# Tuning a nanobody against a Thermoprotei nucleotidyl transferase domain protein

The target is a polymerase nucleotidyl transferase domain-containing protein from Thermoprotei.

Target sequence: MLERLCEIYSKFTPKLVVIFGSYARGDYTDQSDIDVLIVSDVFPRDPRKGFAITYSIEFPKVMPIAMNTQVFLKKLEGGSTFILEIIEDGKILCGDEEFKKEVLKKYSEIRRKFKRKGKLWEYMEL

Starting nanobody, numbered sequentially along the chain: QLQLVETGGGLVKPGGSLRLSCVVSGFNISDYAMAWVRQAPGKELEWVSSISDSKDDTYYEDSVKGRFTISTDNAKNTLYLQMSSLKPEDTAVYYCAREEYKGDYVTFKHWGQGTQVTVSS

A model of the two together, with the target as the first chain:
Amino acid sequence: MLERLCEIYSKFTPKLVVIFGSYARGDYTDQSDIDVLIVSDVFPRDPRKGFAITYSIEFPKVMPIAMNTQVFLKKLEGGSTFILEIIEDGKILCGDEEFKKEVLKKYSEIRRKFKRKGKLWEYMEL
Amino acid sequence: QLQLVETGGGLVKPGGSLRLSCVVSGFNISDYAMAWVRQAPGKELEWVSSISDSKDDTYYEDSVKGRFTISTDNAKNTLYLQMSSLKPEDTAVYYCAREEYKGDYVTFKHWGQGTQVTVSS
């Protein structure tokens, strides 16, 4: 299943495809969702619209988040702990290699501003 | 166990009206944002309308604005979609869904079986 995700989403020419959650951590059960973030220029910016575009009843356990590339970059640069947690805990399956390098570089810069304890994130001033 | 059951679909002429109902069990509708989504034959799923958890805010896809009204009766644990000025392009299976958030992104994990709406002369 995981190896097919890149094929399934190839029609969106994704910049990044990342599994996260229990499947990325390795603590999934038969009841667990497969959480996947897909980043692409073709996705709408409205966060309510992306699920329907990317969800398939053929793969009902796959729970997609379809995020526009510029929205993703703004959230990363703004220190969204949701995005930081996906990058830190997740597994990048495929995408654009230059974009991946950019993301990891920005992540490293932003990550240093936070202290993390499990699911708790603390912004560190000074 | 969560259950969402849609009713009220049927065959209606263009310009007609229908009211869809979704009776919910297993959770209190007053605690969650709720949505209607639809799937026309041969098309992808399409978000139609949402109502916030506080029930103060409603949202509509552009093609249904002014024609459709989402509402709830919290005491009956029921979500409604009042549809008027129906067009052939509104023909679809309509699903009631509970909104789930991951970050500020909406997903639909819990759905009903749907109710068929057919708009035809």

All the structures and binding effects described here are predicted by computation, and none has been measured.

## The charged residues of CDR3

The first variant, K102E in the binder's CDR3 loop, ranks worse than the starting design. K102 forms a salt bridge with target D35 and rests against target I65 and F82. With glutamate there, the binder cannot be placed reliably, plausibly because an acid would now face another acid.

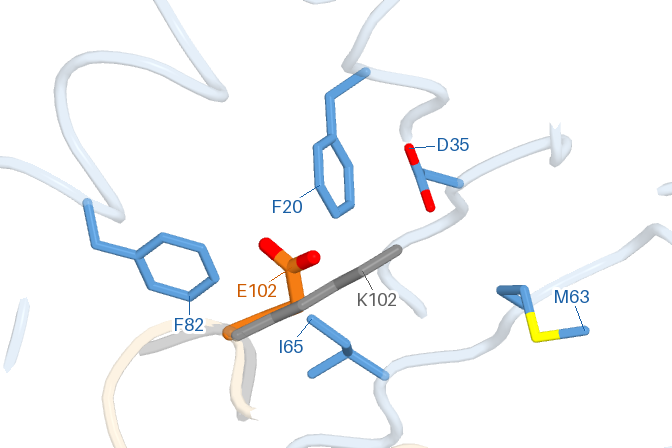
K102E near target D35, I65 and F82, with the old side chain in gray, the new one in orange and target residues in blue. Dashes in these pictures mark polar contacts in a single prediction; the discussion ignores those that don't recur across predictions.

D104K comes out behind in the prediction. Binder D104 pairs with target K75, and the lysine version has no dependable binding mode. This reversal probably also turns an attraction into a repulsion.

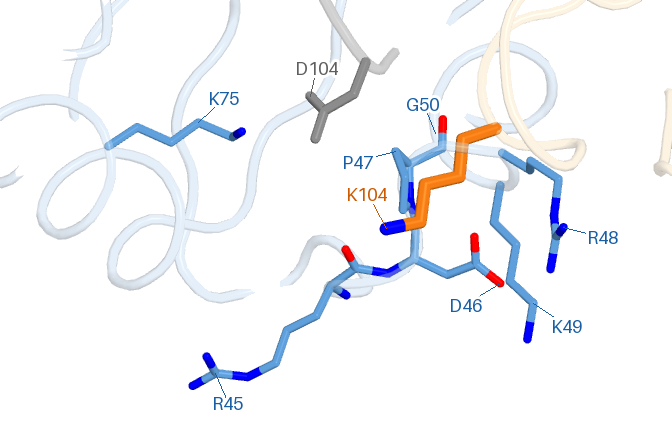
D104K laid onto the starting design's pose, with target residues including D46, R48 and K75.

K102N+D104E is predicted to bind more weakly than the start, and its position on the target is uncertain. Asparagine lacks the charge that pairs with target D35, while glutamate keeps the charge facing target K75 but holds it farther out. Either change could be responsible.

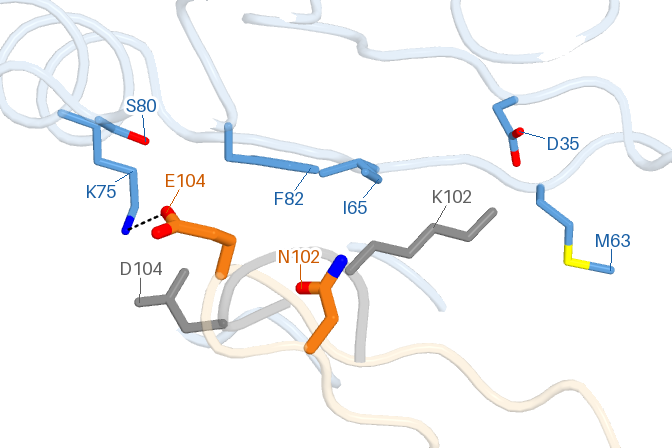
K102N+D104E with target D35, I65, K75 and F82.

K102L is inferior by the score, so the starting design remains the incumbent. Leucine could in principle suit target I65 and F82, but it offers target D35 no partner, and no convincing complex emerges. Hydrophobic bulk alone seems a poor substitute for lysine's reach and charge.

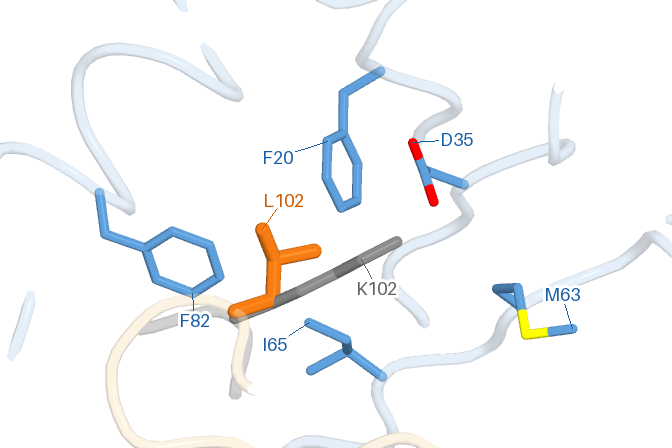
K102L among target F20, D35, I65 and F82.

## CDR3 and the target's hydrophobic surface

Y105Q ranks far better and becomes the incumbent. The binder's tyrosine lies against target P47, I65 and M67; glutamine keeps I65 and M67 and trades P47 for F82. Elsewhere, binder F108 gains target R48 and binder W111 gains target F51, while binder Y59 leaves R48. The slimmer side chain may let the loop settle differently, which would explain how a polar residue does well on a largely nonpolar patch.

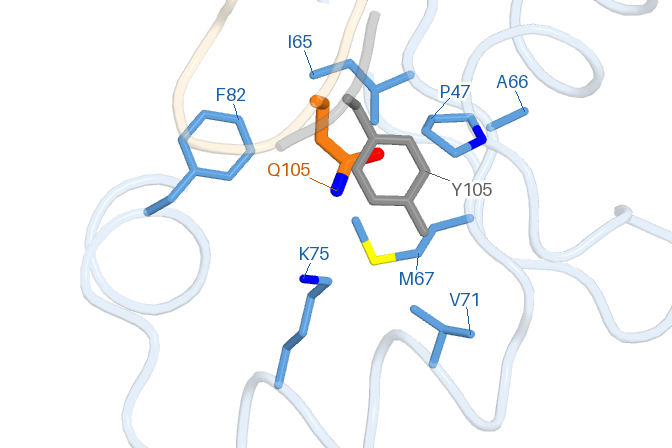
Y105Q beside target P47, I65, M67 and F82.

Added to that design, T107I comes out far behind in the prediction. Threonine and isoleucine both sit against target F51. Binder K102 gains close contact with target D35, but binder K109 loses its packing with target D33, as does binder W111 with F51. The cost may lie in how the neighbouring residues shift in this particular design.

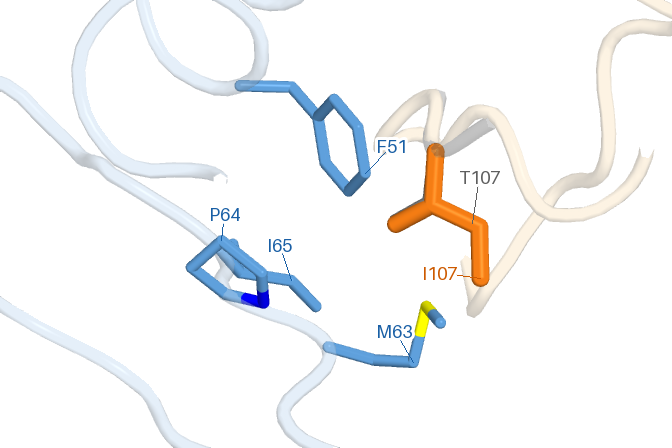
T107I with target F51, M63, P64 and I65.

D104L+F108L is expected to reduce affinity sharply. In the incumbent, D104 bridges to target K75 and F108 leans on target R48 and F51. The double leucine variant gives up both a charge and an aromatic ring, and finds no well-defined placement. The two losses cannot be weighed separately.

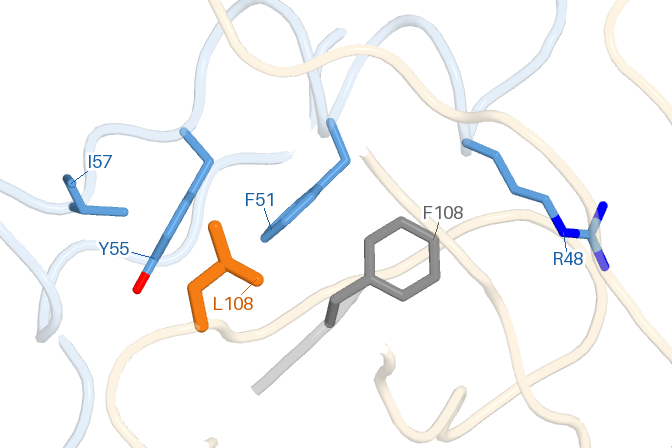
F108L laid onto the incumbent's pose, near target R48, F51, Y55 and I57.

T107L ranks far worse. Threonine's contact with target F51 gives way to a complex too uncertain to interpret. Leucine is larger and branches farther from the backbone, so it may fit poorly despite having an aromatic neighbour.

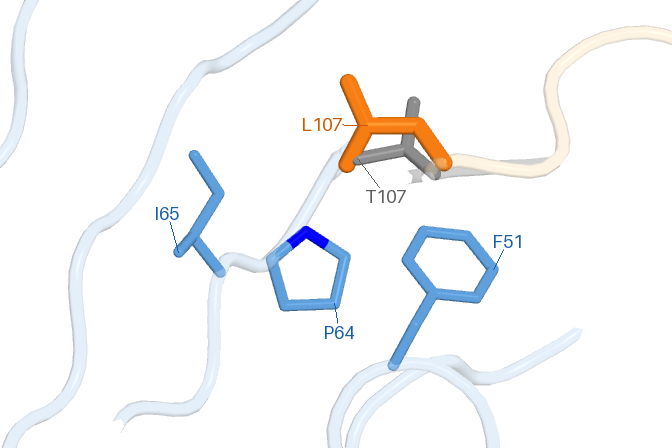
T107L next to target F51, P64 and I65.

## Around target D33, D35 and F82

With K109E, the nanobody is predicted to bind much more weakly. Binder K109 makes a salt bridge with target D33 and also contacts target M63, whereas the glutamate variant has no reliable docking position. As at position 102, the likely problem is a negative charge aimed at an acidic part of the target.

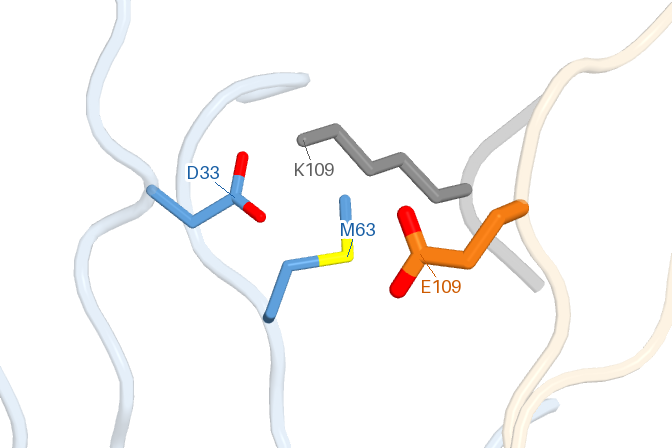
K109E laid onto the incumbent's pose, with target D33 and M63.

K102V is far inferior by the score. The incumbent's lysine reaches target D35 and lies along target F82; with valine, the arrangement of the complex is unresolved. A short, neutral side chain cannot make that salt bridge, a shortcoming shared by every replacement tried here.

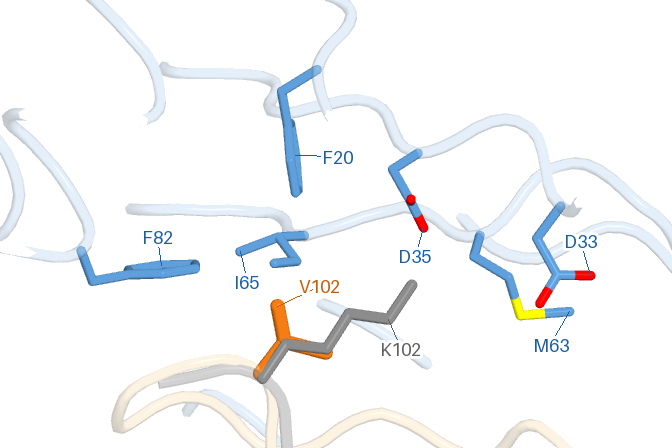
K102V with target D33, D35, I65 and F82.

G103L falls far behind in the prediction. Binder G103 only grazes target F82, and the leucine variant yields no trustworthy complex. Glycine takes little room and allows unusual backbone angles, either of which might matter between the salt bridges made by binder K102 and D104.

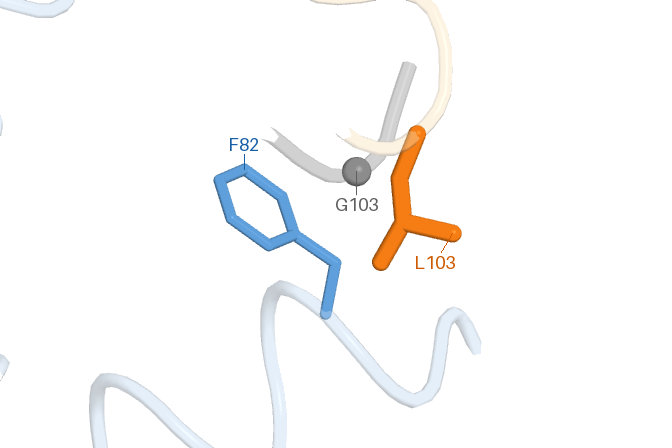
G103L beside target F82.

## CDR1 and the CDR3 residues near target F51

D31N+T107I ranks far worse than the incumbent. Binder position 31, in CDR1, has no persistent target contact with either side chain. I107 keeps target F51 and adds target M63, and binder K102 gains packing against target D35. These added contacts do not explain the drop.

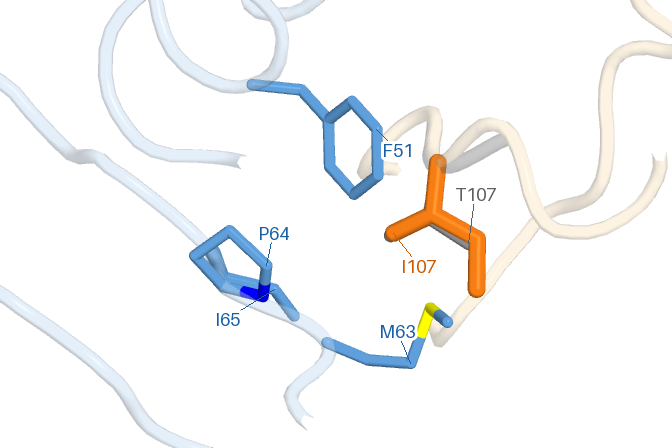
The T107I change of D31N+T107I, with target F51, M63, P64 and I65.

T107I+K109Q is expected to reduce affinity greatly. The original residues meet target F51, D33 and M63, and the variant cannot be positioned with any certainty. Glutamine removes the charge that pairs with D33, but T107I alone is already costly in this background, so the share due to K109Q is unknown.

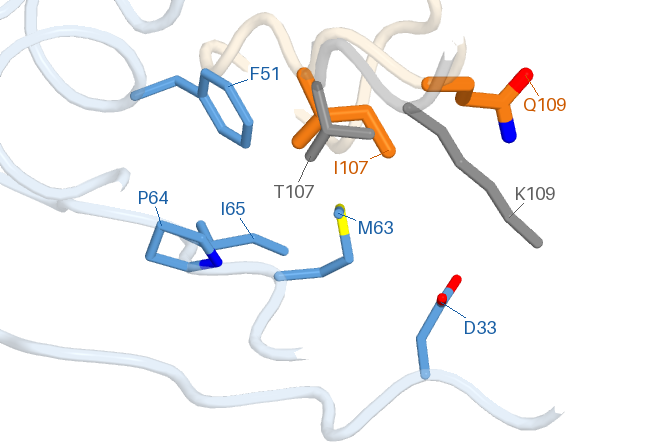
T107I+K109Q laid onto the incumbent's pose, with target D33, F51 and M63.

A33G comes out ahead in the prediction and joins Y105Q in the incumbent. Neither alanine nor glycine at this binder CDR1 position keeps contact with the target. The differences appear elsewhere: framework residues L45 and Y95 gain target I57, binder K102 fits closer to target D35, and binder W111 loses target F51. Removing a methyl group may act indirectly, by letting the nanobody's loops rearrange.

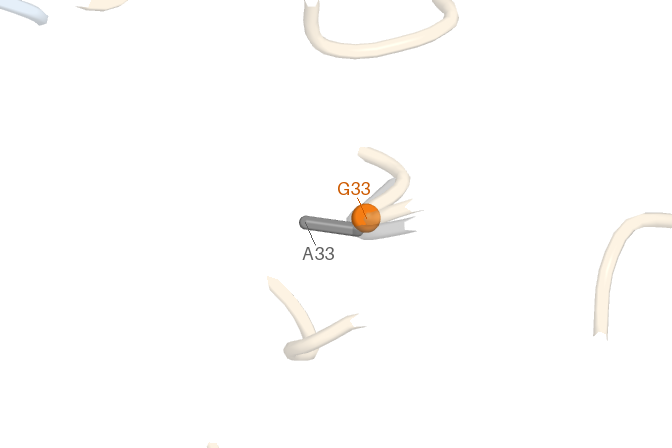
A33G in the binder, with no target residue close enough to be drawn.

E100D+T107I is superior by the score, and both changes are carried forward. Binder position 100 makes no lasting target contact before or after, and position 107 stays against target F51. Binder K102 now forms a salt bridge with target D33 as well as D35.

Isoleucine at 107 has so far appeared only in variants that rank far worse, so its effect seems to depend on its surroundings. The shorter acid at 100, the glycine at binder position 33, or both may help the loop accommodate it. No variant separates these possibilities, and neither new change can take the credit alone.

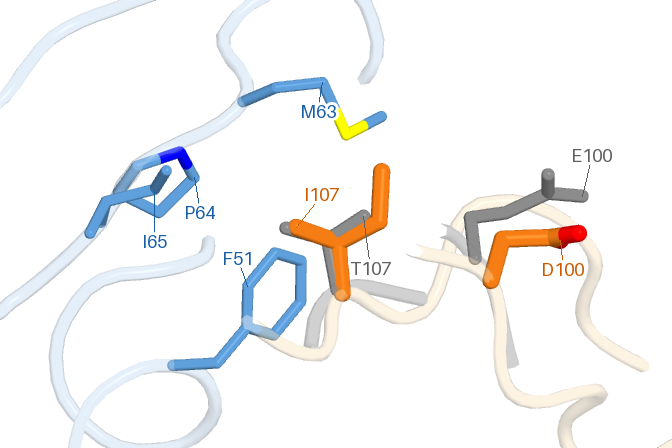
E100D+T107I with target F51, M63, P64 and I65.

## Around target P47 and R48

Q105M ranks about level with the incumbent, which keeps its glutamine. Methionine retains target I65 and M67 but loses target F82. Both side chains are flexible and slimmer than tyrosine, suggesting that shape counts for more than polarity at this position.

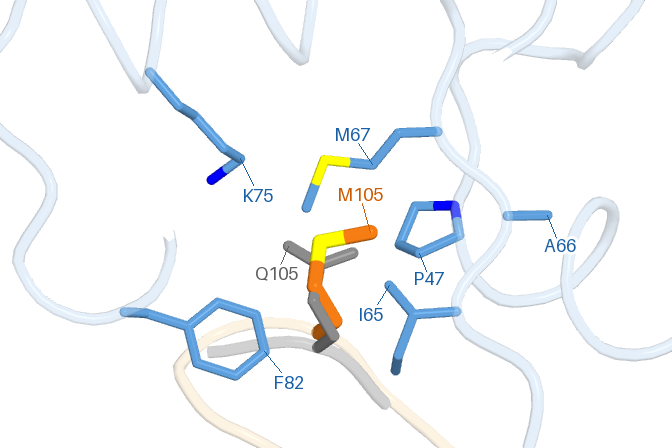
Q105M near target P47, I65, M67 and F82.

V106I leaves predicted affinity essentially unchanged and is not kept. The binder's valine touches target P47 and R48, while isoleucine touches only R48. The extra carbon appears to be tolerated without adding anything useful.

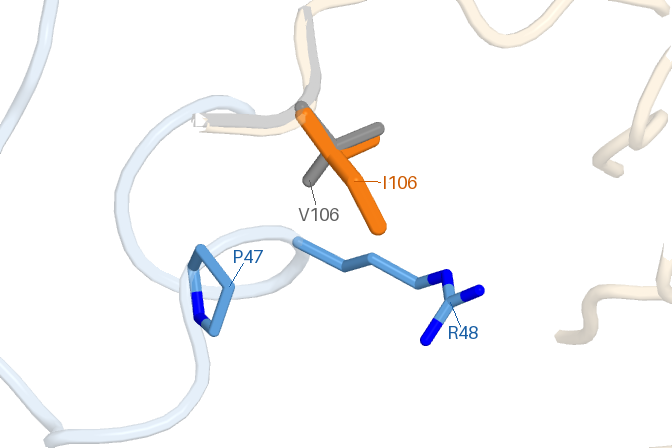
V106I beside target P47 and R48.

S50E, in CDR2, is predicted to bind far more weakly. Binder S50 sits against target R48 and hydrogen bonds to it, and the glutamate variant has no credible bound arrangement. An acid beside arginine looks attractive, but R48 already pairs with binder E99. A longer side chain may crowd the site or bring like charges too close together.

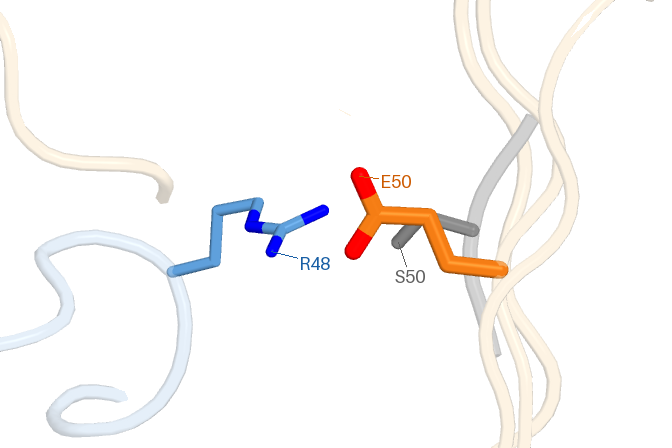
S50E next to target R48.

## The whole interface

The best design overall carries A33G+E100D+Y105Q+T107I. It ranks far better than the start, and its interface is predicted with confidence.

Final sequence: QLQLVETGGGLVKPGGSLRLSCVVSGFNISDYGMAWVRQAPGKELEWVSSISDSKDDTYYEDSVKGRFTISTDNAKNTLYLQMSSLKPEDTAVYYCAREDYKGDQVIFKHWGQGTQVTVSS

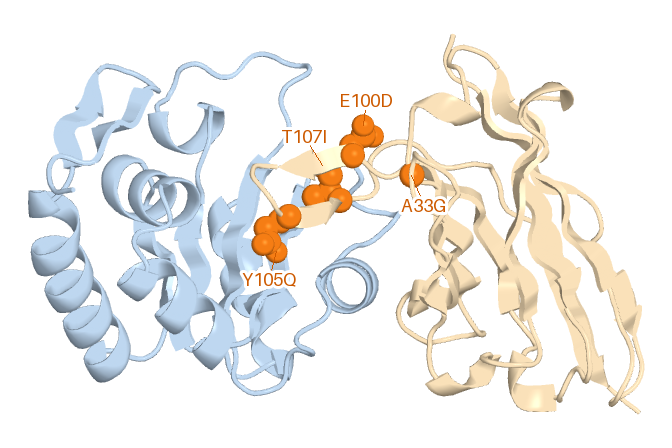
The final complex, with the target in pale blue, the binder in pale orange and the side chains that differ from the start as orange spheres.

The predictions favor a binder whose CDR3 complements the target's charges: K102 facing target D33 and D35, K109 facing target D33, D104 facing target K75, and E99 facing target R48. Around that arginine they favor a small hydrogen-bonding residue at binder position 50, with valine or isoleucine at 106.

On the target's nonpolar surface, they favor a slim, flexible side chain at binder position 105, glutamine or methionine, against target I65 and M67. Binder I107 and the aromatic F108 cover target F51, although isoleucine comes out ahead only alongside binder G33 and D100. The framework extends the interface, with L45, Y95 and W111 on the target patch formed by A52, Y55 and I57, W47 against target R48 and K49, and E44 paired with target K11. These framework positions are not varied, so their preferences remain open.

The changes to avoid, according to the predictions, are charge reversals at binder positions 102, 104 and 109, neutral replacements for K102, a bulky residue in place of G103, and glutamate at 50. A larger hydrophobic residue at 107 is also disfavored while binder A33 and E100 are both still in place.